Minibinder candidates against the bacterial MIP18 family-like domain-containing protein

The target is a MIP18 family-like domain-containing protein from Bacteria; the sequence used here may be one domain of it.

Target sequence: MKRKDVWERLNTVEHPEIAASLIDLGMILDVTVDGNTAKLALAFPMNNIPQAVVDAVVNSISEAVKDLGLEIKTELFEMSPEARENFLAQARANWKGPI

Starting binder sequence, 79 residues: FREFIAQLDPETRRDAEEIKDRGQARLEAVRRRYAAAGGRSAAAAREKAREERAIVLGMFFKIVFAIFDREEEERRRQQ

Backbone model:
Amino acid sequence: MKRKDVWERLNTVEHPEIAASLIDLGMILDVTVDGNTAKLALAFPMNNIPQAVVDAVVNSISEAVKDLGLEIKTELFEMSPEARENFLAQARANWKGPI
Amino acid sequence: FREFIAQLDPETRRDAEEIKDRGQARLEAVRRRYAAAGGRSAAAAREKAREERAIVLGMFFKIVFAIFDREEEERRRQQ
């Protein structure tokens, strides 16, 4: 399984209430494929985020790549100030959910 | 979510609590709808989980908007 194929699958993962992928939002920084393991670098706009949010992101990704047979491992990072501004701009511009 | 919201300043916390309350009501409605359907099929479980994740992430994003809107407003006042 090539990194490029995994990356393209991940780029289809959107939040239903935002018309942008998790990659566009800067929430998935990178993927590394090592055998049957995909290691994901995930980023959030601050520290101390609720575990329910982390779980929701991880489970959305896992569902999207489930048929590829990969074990998913994640490492969490805090967005840089620039990445956070992009996240906010993208999420606001593409927001389609209830307020 | 309680710990996340508890660390916010009072004005932001008030907005975040309203967002959380609306999100929790949506989660409860989803749970009731799937429970009323009576099925525990794998397909129904996946759909319920997708709806719950969407609501959880939406709550988080809205609270994040509230946090950084307050920070931007304060920065403007200090110019």
């Amino acid at each position: 399984m090539k990194r490029k194929d995994v990356w393209e699958r991940l780029n289809t993962v959107e939040h239903p209430e935002i018309a942008a992928s998790l990659i566009d939002l800067g929430m998935i920084l990178d993927v590394t494929v090592d055998g049957n393991t995909a290691k994901l670098a995930l980023a959030f706009p601050m520290n101390n985020i609720p575990q329910a949010v982390v779980d929701a992101v991880v489970n959305s990704i896992s569902e999207a790549v489930k048929d590829l047979g990969l074990e998913i491992k994640t490492e969490l990072f805090e967005m840089s100030p620039e990445a956070r501004e992009n996240f906010l701009a993208q999420a606001r511009a593409n927001w389609k959910g209830p307020i | 979510f309680r710990e996340f919201i508890a660390q916010l300043d009072p004005e932001t916390r008030r907005d975040a609590e309203e967002i959380k309350d609306r999100g929790q009501a949506r989660l409860e409605a989803v749970r009731r709808r799937y429970a009323a359907a009576g099925g525990r099929s794998a397909a129904a479980a996946r759909e319920k989980a997708r709806e719950e994740r969407a609501i959880v992430l939406g709550m988080f994003f809205k609270i994040v908007f509230a946090i950084f809107d307050r920070e931007e407003e304060e920065r403007r006042r200090q110019q």

All structures and binding outcomes below are computer predictions, the outcomes being estimated from the modelled interfaces, and nothing here has been measured in the laboratory.

The first candidate carries the swap Phe65→Leu, tested on the starting binder, which serves as the first parent sequence. Predicted binding is about level with the parent, so the swap is not carried forward. Residue 65 is on the binder's third helix, where Phe65 lies against the target's Leu88, Ala91, Arg92 and Trp95. Leu65 still reaches Leu88, Arg92 and Trp95, gives up Ala91 and meets Ile99. Nearby, the binder's Ile67 gains contact with the target's Met46, while Phe60 and Val64 lose theirs. Leucine is smaller than phenylalanine but just as greasy, which probably explains why so little changes.

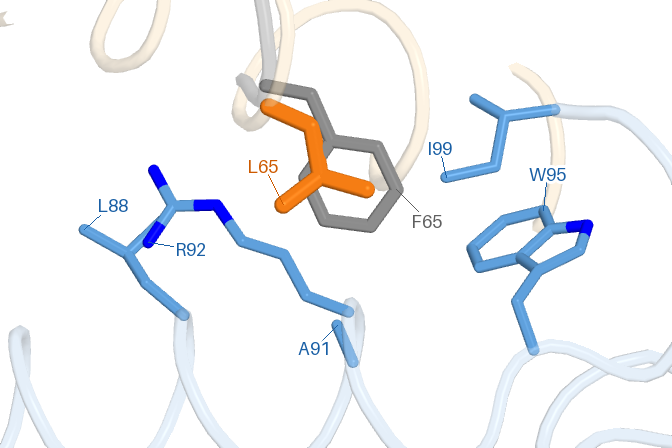
Close-up of Phe65→Leu, with the old side chain in gray, the new one in orange and the target's Leu88, Ala91, Arg92, Trp95 and Ile99 in blue. The close-ups each come from a single predicted structure, whose polar contacts are dashed; the text counts only contacts that most of the models share.

The next candidate makes the swap Phe61→Ala on the same starting binder. The predicted effect is positive, and Ala61 joins the parent sequence. Phe61, also on the third helix, touches the target's His15, Ile18, Met27, Phe87 and Trp95; Ala61 keeps only Trp95. The binder's Arg26 also loses its salt bridge with the target's Glu17, while Phe4 gains contact with Ile49. On contacts alone this looks like a loss, so they do not explain the gain. One possible inference is that the large ring fits poorly here and a small side chain relieves the crowding.

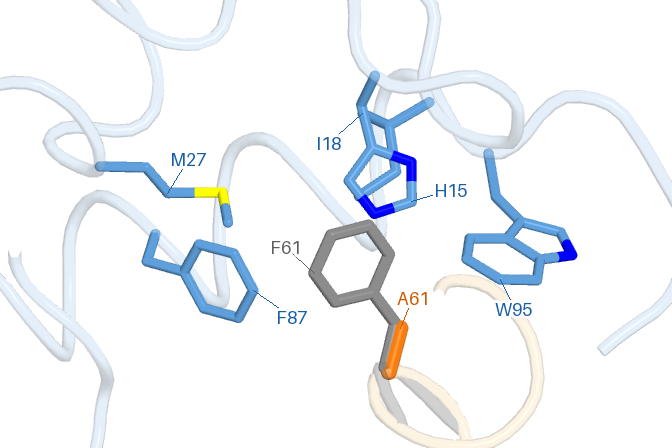
Close-up of Phe61→Ala, with the target's His15, Ile18, Met27, Phe87 and Trp95.

Two swaps on the third helix come together in the following candidate, Arg53→Leu/Phe60→Trp. The modelled interface deteriorates, and the parent sequence stays as it was. In the parent, Arg53 forms a salt bridge with the target's Glu63, hydrogen-bonds to Ser60 and lies against Ala56 and Asn59. Leu53 keeps only Ala56. Trp60 holds on to Pro45, Met46, Ile49 and Val53, loses Pro50 and adds Met27, Phe44 and Phe87. The binder's Arg50 loses its own salt bridge with Glu63, although Arg26 regains one with Glu17. Uncharged leucine cannot pair with an acid, which may account for part of the loss, but the two swaps were not tested apart and the share of each is unknown.

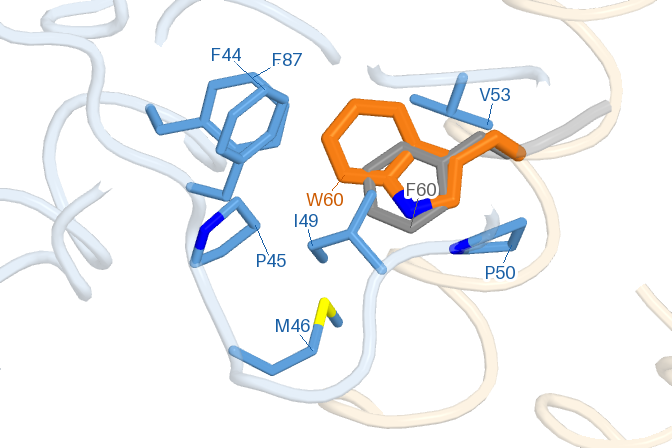
Close-up of Phe60→Trp, with the target's Phe44, Pro45, Met46, Ile49, Pro50, Val53 and Phe87.

Next is Phe4→His, on the binder's first helix. This candidate is predicted to bind more weakly than the parent, and Phe4 is kept. Phe4 sits against the target's Met46, Ile49 and Pro50, whereas His4 has no lasting contact with the target at all. The binder's Phe60 also loses Met46 and Pro50, though Phe1 picks up Met46. Histidine is smaller and more polar than phenylalanine, so it is probably a poorer partner for this greasy patch.

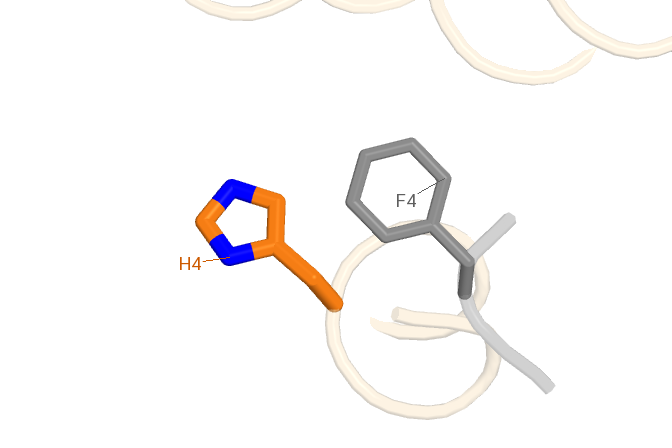
Close-up of Phe4→His, with the old binder laid onto the new pose and no target residue close enough to be drawn.

The same position takes a different side chain in the candidate with Phe4→Asn. Here too the predicted effect is negative, and the parent sequence is unchanged. Asn4 retains contact with the target's Met46 but loses Ile49 and Pro50. As with histidine, Phe60 lets go of Met46 and Pro50. Asparagine is small and polar, and the likely reading is that it offers too little greasy surface to replace the ring.

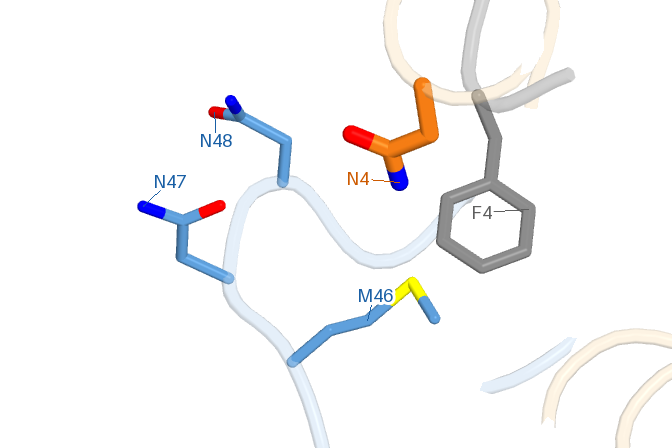
Close-up of Phe4→Asn, with the old binder laid onto the new pose and the target's Met46, Asn47 and Asn48.

Phe65→Leu now returns, this time on a parent that carries Ala61. Predicted binding is stronger, and Leu65 is carried forward. Leu65 keeps the target's Leu88, Ala91 and Arg92 and gives up Trp95. Around it, the binder's Ile67 gains Met46 while Phe60 and Val64 lose it, just as when this swap was made beside Phe61. The contacts do not clearly explain the better result. Since the swap made little difference before, its value may depend on the smaller residue now at position 61.

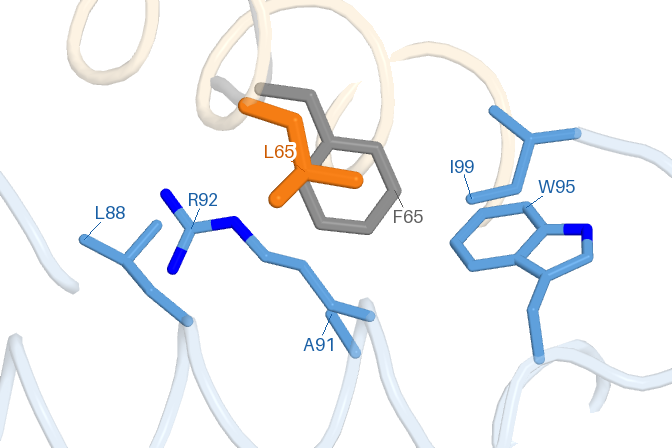
Close-up of Phe65→Leu in the Ala61 parent, with the target's Leu88, Ala91, Arg92, Trp95 and Ile99.

A double swap near the start of the binder follows, Phe1→Met/Phe4→Trp. The modelled interface improves, and both residues enter the parent sequence. Phe1, in the opening loop, touches the target's Pro50 and Val53; Met1 keeps Pro50. Trp4 stays on Met46 and Pro50 but no longer reaches Ile49. Elsewhere, Arg26 again pairs with the target's Glu17, and Phe60 exchanges Pro50 for Phe44. Tryptophan keeps a large aromatic surface at position 4, which plausibly suits methionine and proline, but the pair was tested only together, so neither swap can be credited alone.

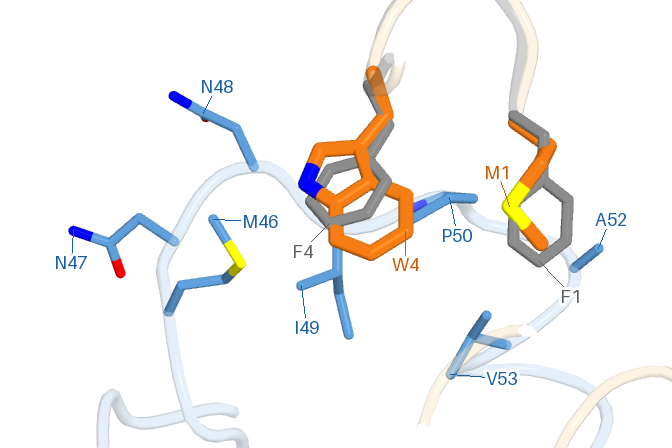
Close-up of Phe1→Met/Phe4→Trp, with the target's Met46, Asn47, Asn48, Ile49, Pro50, Ala52 and Val53.

The candidate with Gly23→Ser alters the second helix. Predicted binding is essentially unchanged, and Gly23 remains. Neither glycine nor serine at this position has a lasting contact with the target, so a small effect is unsurprising. The one change at the interface is a new contact between the binder's Phe68 and the target's Met46.

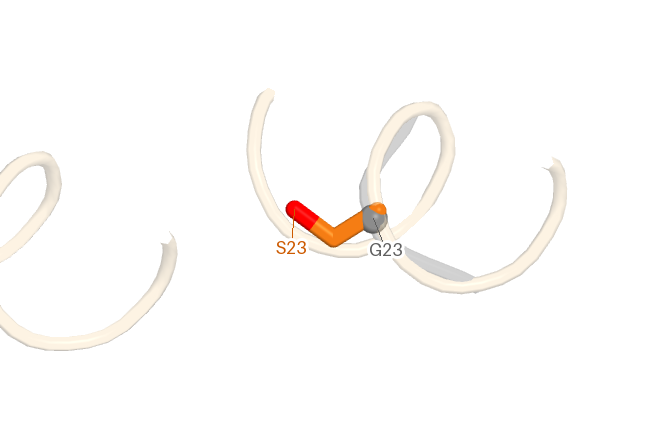
Close-up of Gly23→Ser, with no target residue close enough to be drawn.

Gly58→Ser, on the third helix, also leaves the modelled interaction about as strong as before, and the swap is not kept. Gly58 only grazes the target's His15, Glu17 and Trp95, while Ser58 settles against Glu17. Other contacts shift in both directions: Phe60 and Val64 gain Met46, but Ile67 loses it and Leu65 loses Leu88. Serine adds only a small polar group, and these gains and losses may roughly cancel.

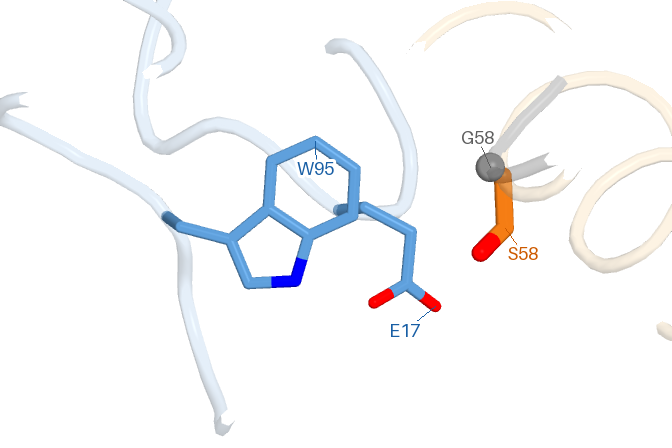
Close-up of Gly58→Ser, with the target's Glu17 and Trp95.

Another pair on the third helix, Val56→Ile/Glu72→Ala, gives no clear change in predicted binding, and the parent sequence stands. Val56 touches the target's Ala52 and Val53; Ile56 keeps Val53 alone. Residue 72 has no lasting contact with the target either as glutamate or as alanine. Isoleucine is just slightly larger than valine and equally greasy, which fits the flat result.

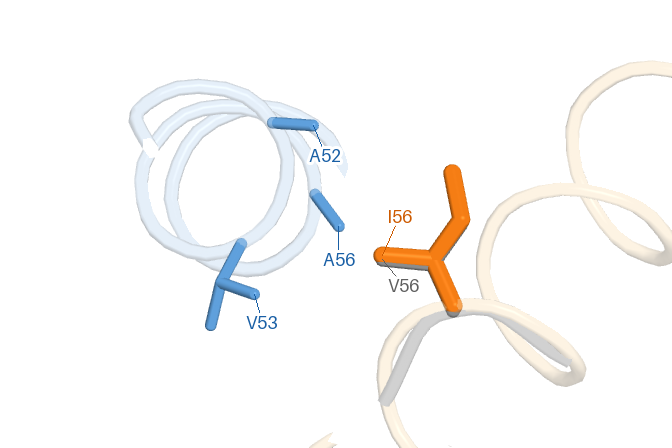
Close-up of Val56→Ile from the paired candidate, with the target's Ala52, Val53 and Ala56.

Val56→Ile is then tried by itself. The prediction again stays level, and Val56 is retained. The contacts match those of the pair, with Val53 kept and Ala52 lost. This isolates the isoleucine swap as near neutral, and adding Glu72→Ala to it makes no evident difference.

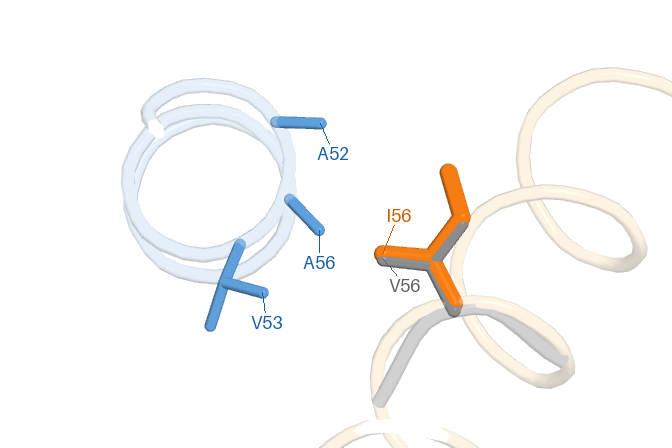
Close-up of Val56→Ile as a single swap, with the target's Ala52, Val53 and Ala56.

Position 61 is revisited with Ala61→Arg. The modelled interaction gets weaker, and Ala61 stays. The alanine rests against the target's Trp95; the arginine leaves it and reaches Leu25 instead. The binder's Met1 loses Pro50, and Arg26 loses its salt bridge with Glu17, though Arg53 gains a contact with Ser60. A long, charged side chain facing mostly greasy residues, with no acid recorded as its partner, is a likely reason for the drop.

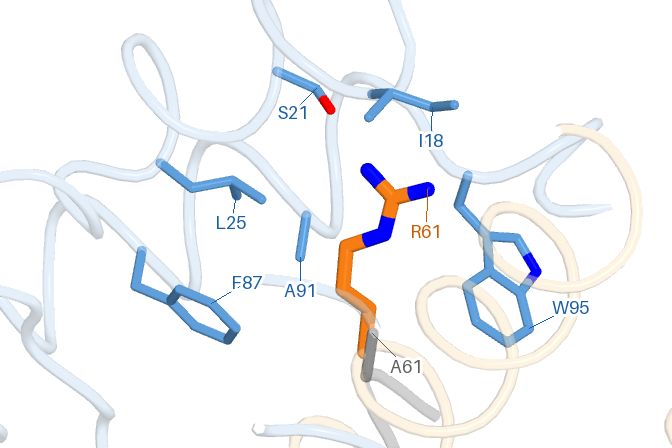
Close-up of Ala61→Arg, with the target's Ile18, Ser21, Leu25, Phe87, Ala91 and Trp95.

The swap Phe68→Tyr, toward the far end of the third helix, leaves predicted binding roughly where it was, and Phe68 is kept. Phe68 lies against the target's Arg84 and Leu88. Tyr68 keeps both and adds Met46, which Val64 also gains. Tyrosine retains the aromatic ring and adds a hydroxyl, so similar behavior is reasonable, even if the extra contacts bring no visible benefit.

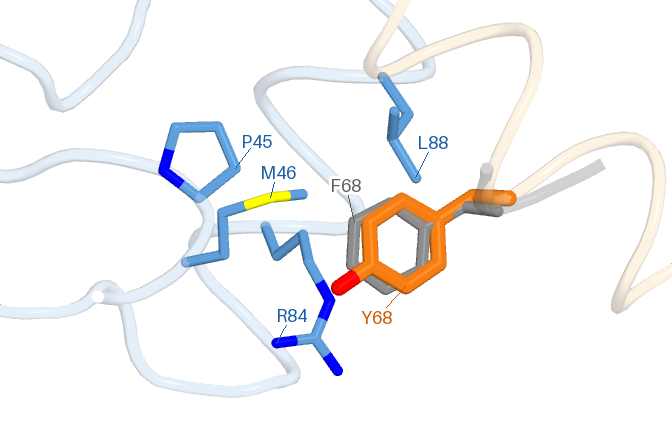
Close-up of Phe68→Tyr, with the target's Pro45, Met46, Arg84 and Leu88.

Gly58→Ser comes back alongside a swap on the second helix, as Ala16→Gly/Gly58→Ser. The predicted effect is neutral, and neither swap is adopted. Residue 16 has no lasting contact with the target before or after. Ser58 again sits against Glu17, with much the same reshuffling around Met46 as when it was tested alone. Little contact is at stake at either position, which fits the result.

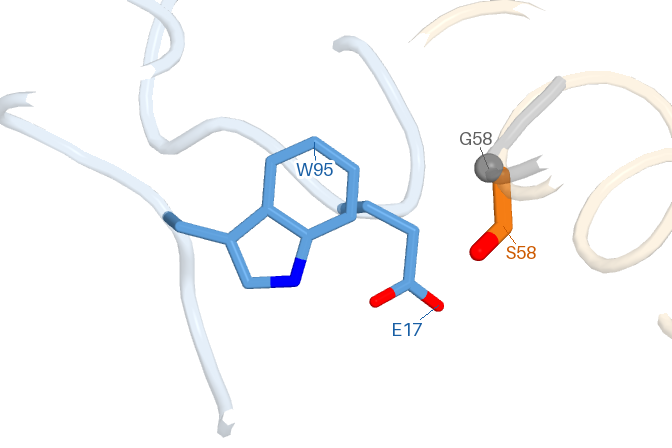
Close-up of Gly58→Ser from the paired candidate, with the target's Glu17 and Trp95.

With Ala44→Asp, near the start of the third helix, the modelled interface neither improves nor deteriorates, and the parent sequence is kept. The swap introduces a negative charge, but neither residue has a lasting contact with the target, so the charge probably has no close partner there.

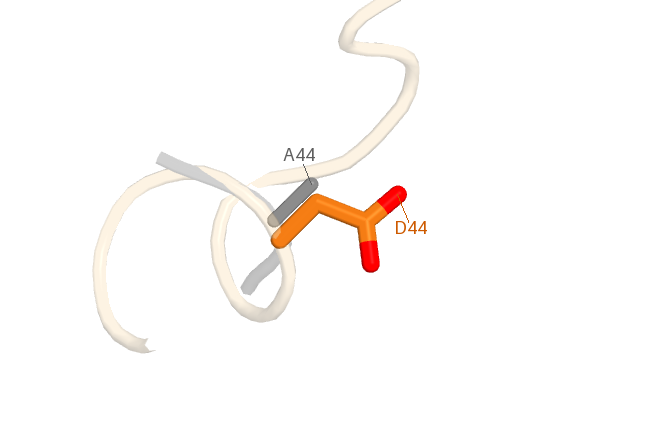
Close-up of Ala44→Asp, with no target residue close enough to be drawn.

Its neighbor changes in the candidate with Ala45→Gln. Predicted binding holds steady once more, and Ala45 remains. Glutamine is longer and more polar than alanine, yet it too finds no lasting contact with the target.

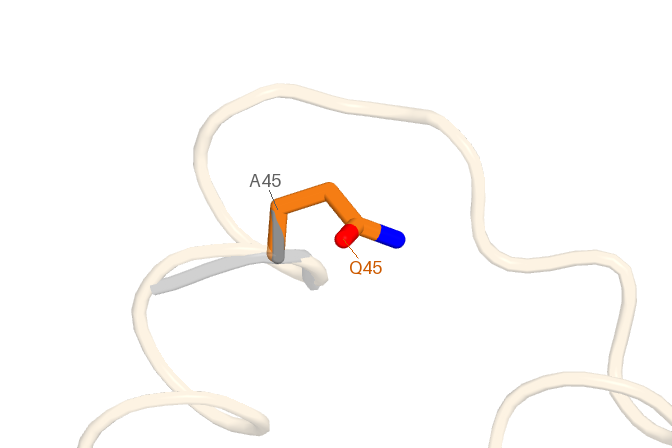
Close-up of Ala45→Gln, with no target residue close enough to be drawn.

Ala16→Gly/Arg33→Lys places both its swaps on the second helix. The prediction is about even with the parent, and neither is carried forward. Both positions lack lasting target contacts before and after, and Arg33→Lys preserves the positive charge, so there is little reason to expect a shift at the interface.

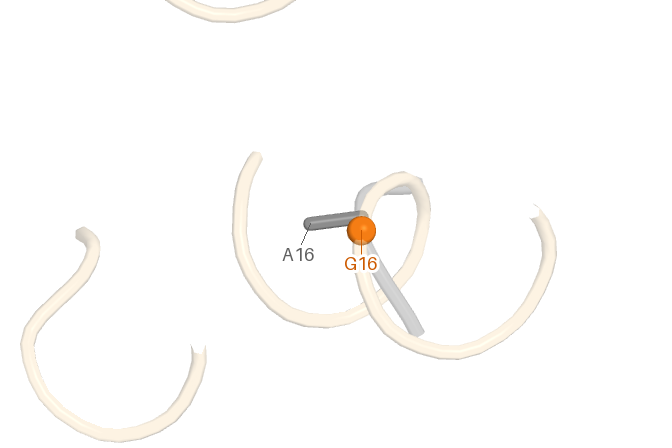
Close-up of Ala16→Gly from the paired candidate, with no target residue close enough to be drawn.

The best candidate overall is therefore the parent sequence carrying Phe1→Met, Phe4→Trp, Phe61→Ala and Phe65→Leu. It is predicted to bind far more tightly than the starting binder, and its modelled interface is a confident one.

Final binder sequence: MREWIAQLDPETRRDAEEIKDRGQARLEAVRRRYAAAGGRSAAAAREKAREERAIVLGMFAKIVLAIFDREEEERRRQQ

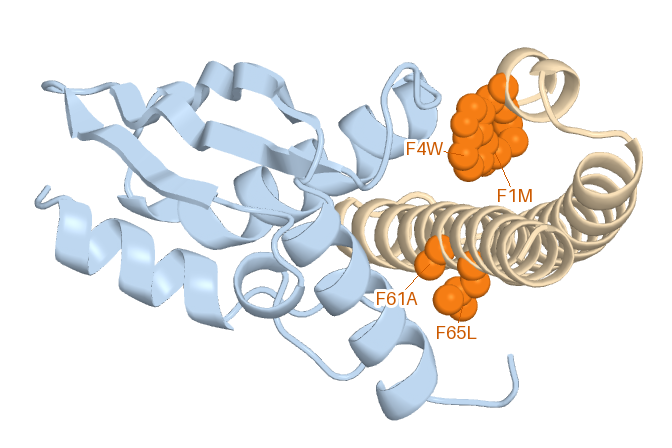
The whole final complex, with the target in pale blue, the binder in pale orange and the side chains that differ from the start shown as orange spheres.

Taken together, the predictions favor a binder that covers this target's greasy surface with well-sized side chains and meets its charges at the edges. The third helix carries most of the interface. Around the target's Met46 and Pro50, position 4 needs a large aromatic: histidine and asparagine both weaken the prediction, while tryptophan appears in an improved pair, its own share unproven. Phe60 covers Phe44, Pro45, Ile49 and Val53 nearby. At position 56, valine and isoleucine serve about equally well.

Beside the target's Trp95, position 61 favors a small side chain, with alanine predicted better than either phenylalanine or arginine. Leucine suits position 65, against Leu88, Ala91 and Arg92, but its benefit appears only once alanine is at 61. Position 68 accepts phenylalanine or tyrosine.

For charge, the final model pairs Arg50 and Arg53 with the target's Glu63, Arg26 with Glu17, and Asp69 with Arg92. Keeping these pairs looks prudent, although the only test of Arg53 was mixed with another swap. What the predictions advise against is a small polar residue at position 4 and a bulky or charged one at position 61. Swaps at positions without lasting target contacts, such as 16, 23, 33, 44, 45 and 72, are expected to change little.